User: The target is human Neuralized-like protein 4 (NEURL4): TLEFLENHGKNILLSNGNRTATRVASYNQGIVVINQPLVPQLLVQVRIDFLNRQWTSSLVLGVITCAPERLNFPASACALKRAAWLLRGRGVFHNGLKICEKFGPNLDTCPEGTILGLRLDSSGGLHLHVNGVDQGVAVPDVPQPCHALVDLYGQCEQVTIVNP

The starting design is an 83-residue minibinder: SKEDLAKKLIELYKKALELVEKGASEEEIRKLLEEVVKIAEELGDEYLIDFAKLALEEFERGDLDDLRYYIKYALEYAEELLE

Predicted complex (target, then binder):
Amino acid sequence: TLEFLENHGKNILLSNGNRTATRVASYNQGIVVINQPLVPQLLVQVRIDFLNRQWTSSLVLGVITCAPERLNFPASACALKRAAWLLRGRGVFHNGLKICEKFGPNLDTCPEGTILGLRLDSSGGLHLHVNGVDQGVAVPDVPQPCHALVDLYGQCEQVTIVNP
Amino acid sequence: SKEDLAKKLIELYKKALELVEKGASEEEIRKLLEEVVKIAEELGDEYLIDFAKLALEEFERGDLDDLRYYIKYALEYAEELLE
């Protein structure tokens, strides 16, 4: 069963059998990781449950390739360096560099109820799904094993893992 | 204006990179980075604040490679905001 890992950002409270993550303070310290590595037949989906429009930026999605159980999470996903590929706003980022200017929708404008999904294809390509629709390959060859990551950043205060 | 503050922040980051390359004094560099934090907090943008604090932290730790990393990341973000 997919759950958020017990190792998470300091401002996260897990509930609903560790399938719901809530950021209970500030705008950051909200990194959560899915407890199973991505494999080609696994679609990890989260629903945006609650947004606080006080902030202008929103959640970050991505993958990490280092062992998540031992990771000391930084305040925000932007501080993850070589071990992460991140979808932020409209861009895709790795090692502090924007590797794609525009991919998929602008995550900063996704409303409550949006379902966002990540999966690997058979070639190791990372796909983004939005409300069930495959947006194509965001990252062509992600090292494995990797785990899906959500940073409940800025506006995003709650997400829930949902089944496909 | 918020636009003026963002331009000042960019200017200070660029100067900090120059000073690091030239081996300027720690005090001079620290002063610029502290001013960047203040401007970022005044602007109220989450990413500007995070990048500014991370840059100052890496400088205090003596990690100039990570300092350059966060400054460059911050510059790219700030320039996008002005577009």
């Amino acid at each position: 069963t997919l759950e958020f890992l017990e190792n998470h950002g300091k401002n996260i409270l897990l509930s609903n059998g560790n399938r719901t993550a809530t950021r209970v303070a500030s705008y950051n310290q909200g990194i959560v990781v899915i407890n199973q590595p991505l494999v080609p037949q696994l679609l990890v989906q989260v629903r945006i449950d609650f947004l606080n429009r006080q902030w202008t930026s929103s959640l970050v999605l991505g993958v990490i390739t280092c062992a998540p159980e031992r990771l000391n999470f930084p305040a925000s996903a932007c501080a993850l360096k070589r071990a992460a590929w991140l979808l932020r706003g409209r861009g895709v980022f790795h090692n502090g560099l924007k590797i794609c200017e525009k991919f998929g929708p602008n995550l900063d404008t996704c409303p409550e109820g949006t379902i966002l999904g990540l999966r690997l294809d058979s070639s190791g390509g990372l796909h983004l799904h939005v409300n069930g629709v495959d947006q194509g390959v965001a990252v062509p060859d992600v090292p494995q094993p990797c785990h899906a990551l959500v940073d409940l950043y800025g506006q995003c205060e709650q997400v829930t893992i949902v089944n496909p | 204006s918020k636009e003026d503050l963002a331009k000042k922040l960019i200017e200070l980051y660029k100067k900090a990179l120059e000073l690091v390359e030239k081996g300027a004094s720690e005090e001079e560099i620290r002063k610029l980075l502290e001013e960047v934090v203040k401007i970022a907090e005044e602007l109220g943008d989450e990413y500007l604040i995070d990048f500014a604090k991370l840059a100052l932290e890496e400088f205090e730790r003596g990690d100039l490679d990570d300092l350059r990393y966060y400054i460059k990341y911050a510059l790219e973000y700030a320039e996008e905001l002005l577009e």

Where do they meet?

Expert: On the binder's third helix, Glu46, Tyr47 and Asp50 face a target patch containing Tyr27, Trp55 and Tyr153, while Phe51 and Leu54 rest on target Cys78 and Ala79. The fourth helix crosses target Gly96, with binder Asp66 and Glu80 forming salt bridges to target Lys81 and Lys98. All structures and outcomes here are computed, not measured.

User: Suppose the first trial introduces E46M+Y73L+E76M into the binder. What happens to binding?

Expert: Glu46 lies against target Tyr27, Trp55 and Tyr153 and hydrogen-bonds to the backbone of Thr56 and Ser57. Binder Tyr73 contacts target Cys78, Phe93 and Gly96, the last of which binder Glu76 grazes.

Predicted binding increases, so this becomes the template, the best design so far and the basis for further changes. Met46 trades the side-chain hydrogen bonds for added packing on target Ser57 and Gly154. Leu73 keeps only the Gly96 contact, and Met76 stays peripheral. A nonpolar residue at 46 may suit the aromatic patch better than a charge, though no change is isolated.

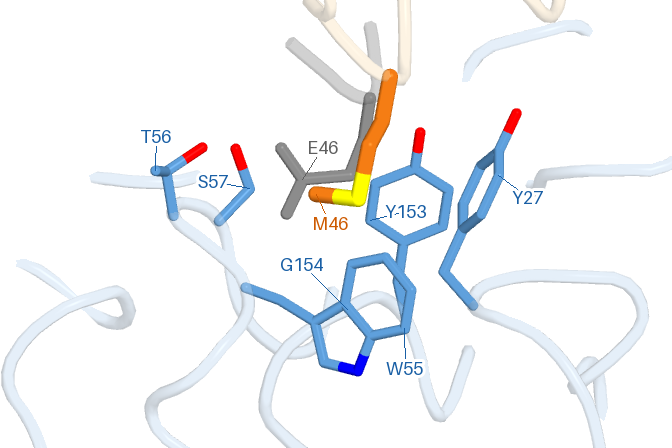
E46M, with the old side chain gray, the new one orange, and target residues including Tyr27, Trp55 and Tyr153 blue. In every panel, a dashed line is a polar contact in that particular model; a bond that most other predictions lack is treated as absent in the text.

User: Could Y47M+D50L+D66W boost affinity?

Expert: Tyr47 sits against target Cys78, Arg88 and Tyr153. Asp50 hydrogen-bonds to target Tyr27, Asn28 and Tyr153, and binder Asp66 pairs with target Lys81.

No, predicted binding falls sharply. The variant has no reliable placement on the target, so its contacts cannot be read. Removing an aromatic ring, a hydrogen-bond network and a salt bridge together probably costs too much.

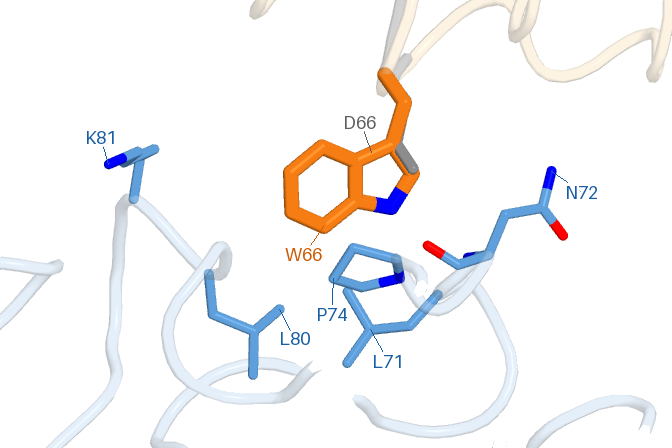
D66W, with the old binder overlaid on the new pose, near target Leu71, Asn72, Pro74, Leu80 and Lys81.

User: Tell me what D66I+M76N does to affinity.

Expert: On the fourth helix, Asp66 makes that salt bridge, and Met76 brushes target Phe93 and Gly96.

The pair lowers predicted affinity. Ile66 still touches target Lys81 but cannot balance its charge, and Asn76 skims target Leu97. Binder Tyr70 and Tyr77 lose hydrogen bonds, although Tyr69 gains one. The missing salt bridge is a plausible cause, but the two changes cannot be separated.

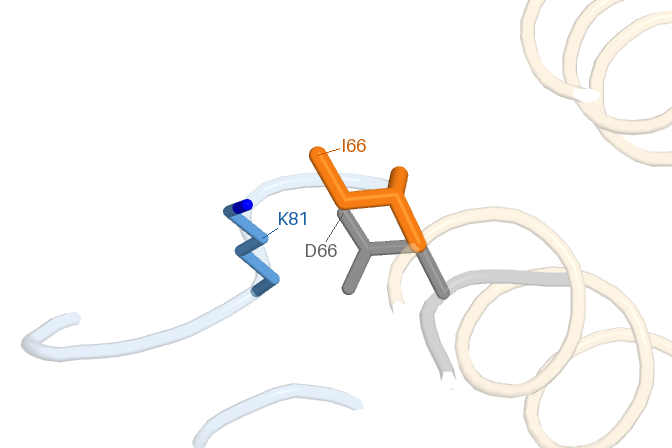
D66I beside target Lys81.

User: How would M46L+F51Y+K72Q alter engagement with the target?

Expert: Met46 occupies the aromatic patch, Phe51 rests on target Cys78 and Ala79, and binder Lys72, on the fourth helix, has no lasting contact.

Modelled engagement strengthens greatly, making this the template. Leu46 keeps the aromatic contacts and adds a backbone hydrogen bond to target Thr56. Tyr51 stays on Cys78 and hydrogen-bonds to target Arg88, while Gln72 remains free. Binder Asp50 swaps target Asn28 for Ser76 as a partner. Leucine's fit and tyrosine's added hydroxyl could both contribute.

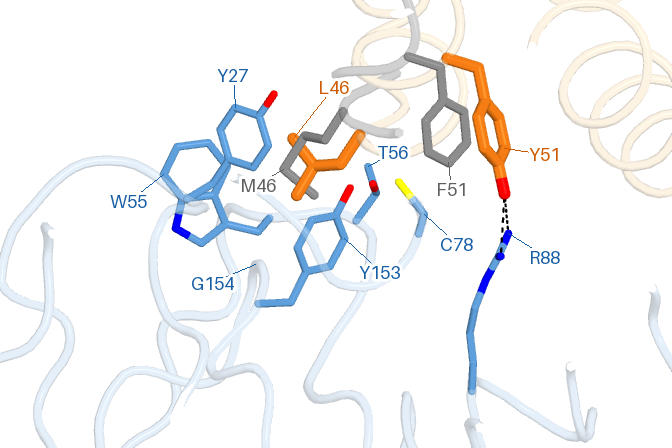
M46L and F51Y among target residues including Tyr27, Trp55, Cys78, Arg88 and Tyr153.

User: Does E42K+Q72K+E79K outperform the template?

Expert: Glu42 is on the second helix, Gln72 and Glu79 on the fourth, and none steadily touches the target.

No, they are predicted to perform alike. The lysines find no partners either, which probably explains why the added positive charge matters little.

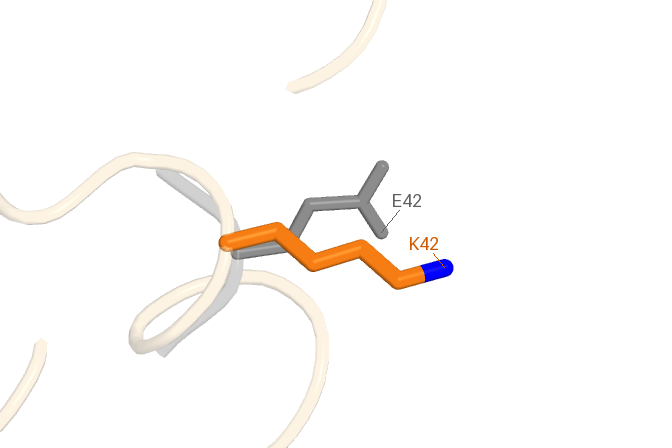
E42K, with no target residue close enough to draw.

User: Rate E41K+Q72K as positive, negative or null for affinity.

Expert: Glu41, on the second helix, lacks a regular target partner, as does Gln72.

Null, the prediction suggests. Neither lysine engages the target. Binder Asp50 and Leu54 lose packing against target Tyr153 and Ala79, apparently at little cost.

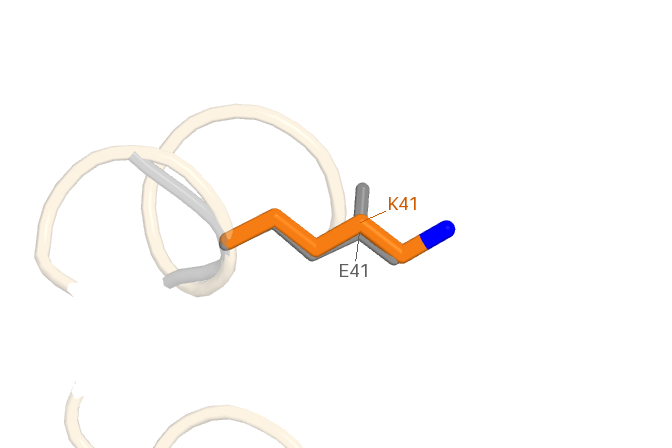
E41K, without any target residue in range.

User: Suppose the change is G44Q alone. What happens to binding?

Expert: Gly44, in the loop before the third helix, just reaches target Thr56.

Predicted binding decreases. Gln44 touches Thr56 just as lightly, and binder Leu73 loses its packing on target Gly96. Glycine allows backbone angles that other residues resist, so the loop may be affected, but the local contacts do not explain the drop.

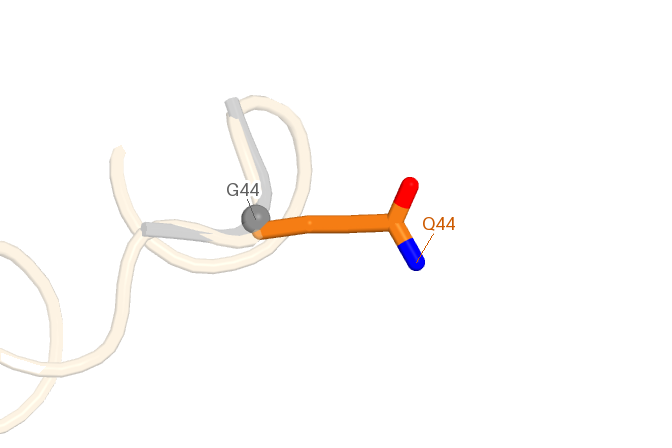
G44Q, with no target residue near enough to show.

User: Could V20L+Q72K boost affinity?

Expert: Neither Val20, on the first helix, nor Gln72 holds a target contact.

No, binding is expected to stay level. Leu20 remains off the interface, and Lys72 only grazes target Leu97, probably too lightly to matter. Binder Tyr47 gains a hydrogen bond to target Arg88 without evident benefit.

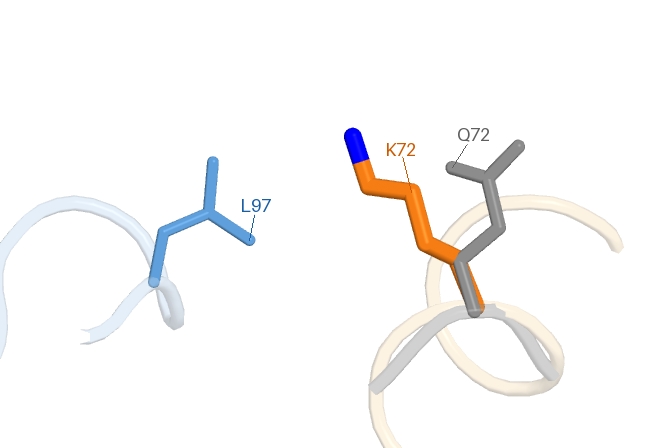
Q72K beside target Leu97.

User: Tell me what E42K+L43T+E79K does to affinity.

Expert: Leu43, on the second helix, makes no sustained target contact, and neither do the two glutamates.

Computed affinity is essentially unchanged. The replacements also stay clear of the target, which is the likely reason.

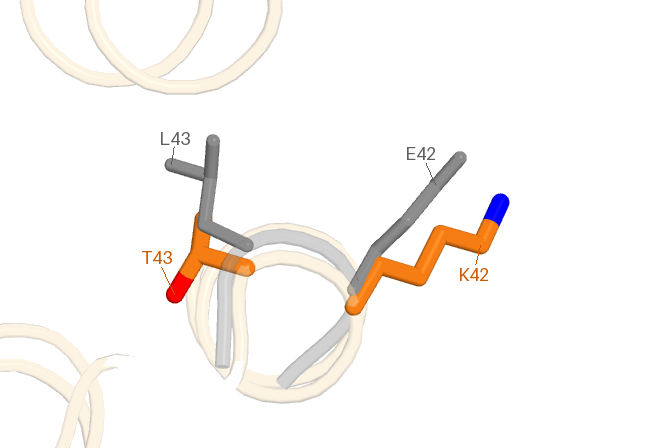
E42K and L43T, with no target residue within drawing distance.

User: How would L43T+Q72K+M76L alter engagement?

Expert: In the current template, none of Leu43, Gln72 and Met76 consistently reaches the target.

Predicted engagement strengthens slightly, and this becomes the template. Thr43 stays away, while Lys72 and Leu76 both brush target Leu97. Since L43T and Q72K also appear in neutral trials, a small nonpolar contribution from Leu76 is plausible, but it is not tested alone.

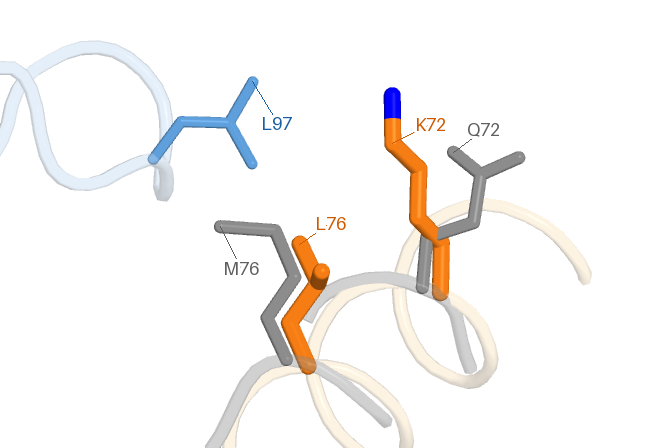
M76L and Q72K next to target Leu97.

User: Does Y47D outperform the template?

Expert: Tyr47 nestles against target Ser57, Cys78, Arg88 and Tyr153, and hydrogen-bonds to Arg88.

No, it is predicted to underperform by a wide margin, with no dependable bound arrangement. Aspartate might seem a natural partner for arginine, but it is short and costly to bury. This single change suggests that the site depends on the ring's bulk and packing.

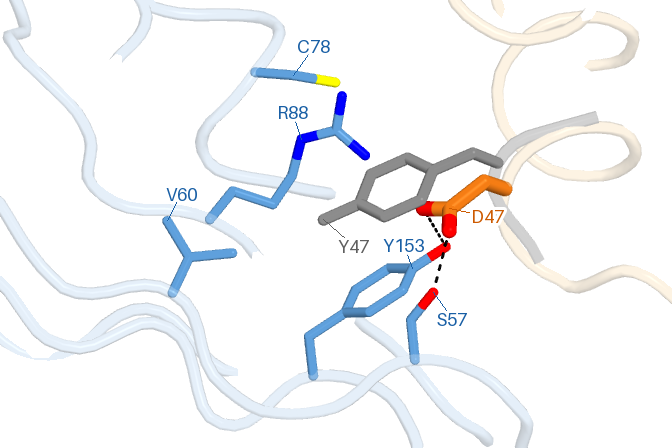
Y47D with target Ser57, Val60, Cys78, Arg88 and Tyr153.

User: Is E42K+E79K+E83K positive, negative or null for affinity?

Expert: None of these glutamates, including Glu83 at the binder's end, has a stable target contact.

Most likely null, by the prediction. The lysines make none either. Binder Glu80 loses its salt bridge to target Lys98, which suggests that this pairing contributes little.

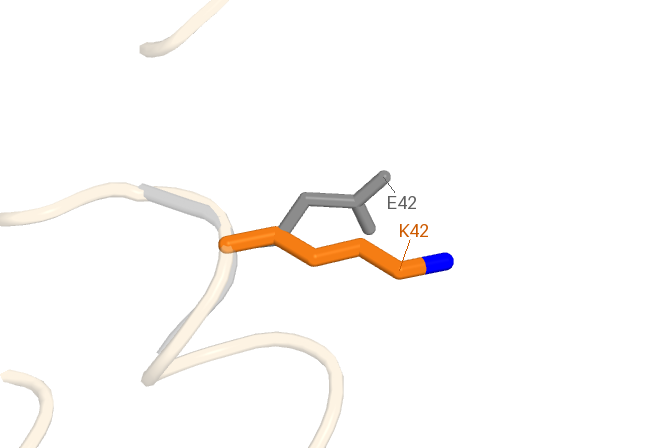
E42K, with the target too distant to appear.

User: What happens to binding with G44H+L73Q?

Expert: Gly44 skims target Thr56, and binder Leu73 lies against target Gly96 and Leu97.

Predicted binding stays put. His44 and Gln73 touch those same partners only lightly, while binder Tyr69 gains packing on target Gly96 and Leu97, perhaps compensating. Position 44 therefore does not seem to require glycine, and why histidine is tolerated here when glutamine alone is not remains unclear.

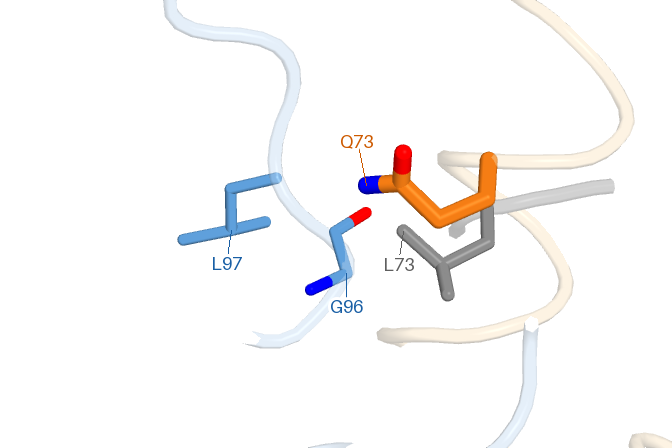
L73Q beside target Gly96 and Leu97.

User: Could E42K+L73M+E79K boost affinity?

Expert: Of the three, only Leu73 contacts the target, at Gly96 and Leu97.

No, modelled binding stays level. Met73 keeps the Leu97 contact, the lysines remain unengaged, and binder Tyr69 again settles on target Gly96 and Leu97. This part of the interface appears adaptable.

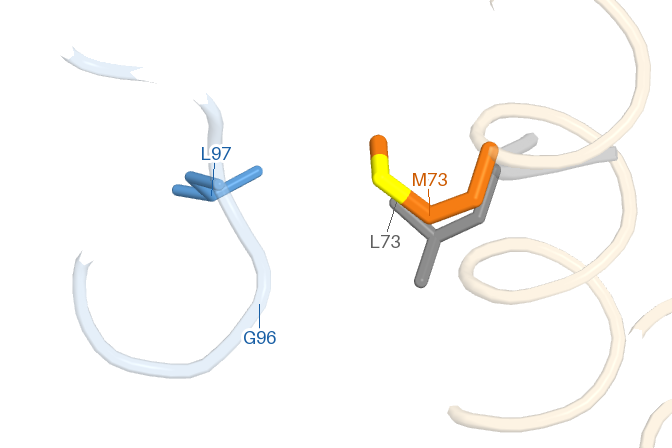
L73M with target Gly96 and Leu97.

User: Which design is best overall?

Expert: The template carrying L43T+E46L+F51Y+Y73L+E76L relative to the start, with position 72 back at lysine. It is predicted to bind far better than the starting design, and its interface is modelled with confidence.

Its sequence is: SKEDLAKKLIELYKKALELVEKGASEEEIRKLLEEVVKIAEETGDLYLIDYAKLALEEFERGDLDDLRYYIKLALLYAEELLE

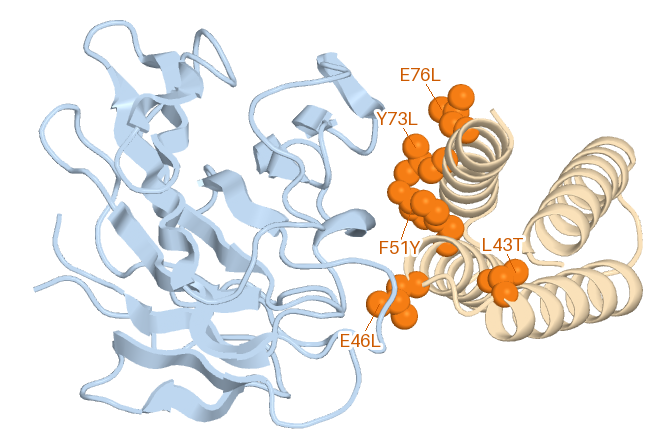
The final complex, with the target pale blue, the binder pale orange, and side chains that differ from the start as orange spheres.

User: What does this target want from a binder?

Expert: The predictions favor an interface carried by the third helix. Position 46 suits a nonpolar residue such as leucine against target Tyr27, Trp55 and Tyr153. Tyrosines at 47 and 51 combine packing on target Cys78 with hydrogen bonds to Arg88, and aspartate at 50 bonds to target Tyr27, Ser76 and Tyr153. The evidence is most direct for Tyr47, since the others change only in groups.

On the fourth helix, they favor aspartate at 66 opposite target Lys81 and, more tentatively, leucine at 76, while position 73 accepts leucine, methionine or glutamine. They argue against aspartate at 47, glutamine at 44, and combinations that replace the acids at 50 or 66 with nonpolar residues. Adding lysines away from the interface brings no predicted gain.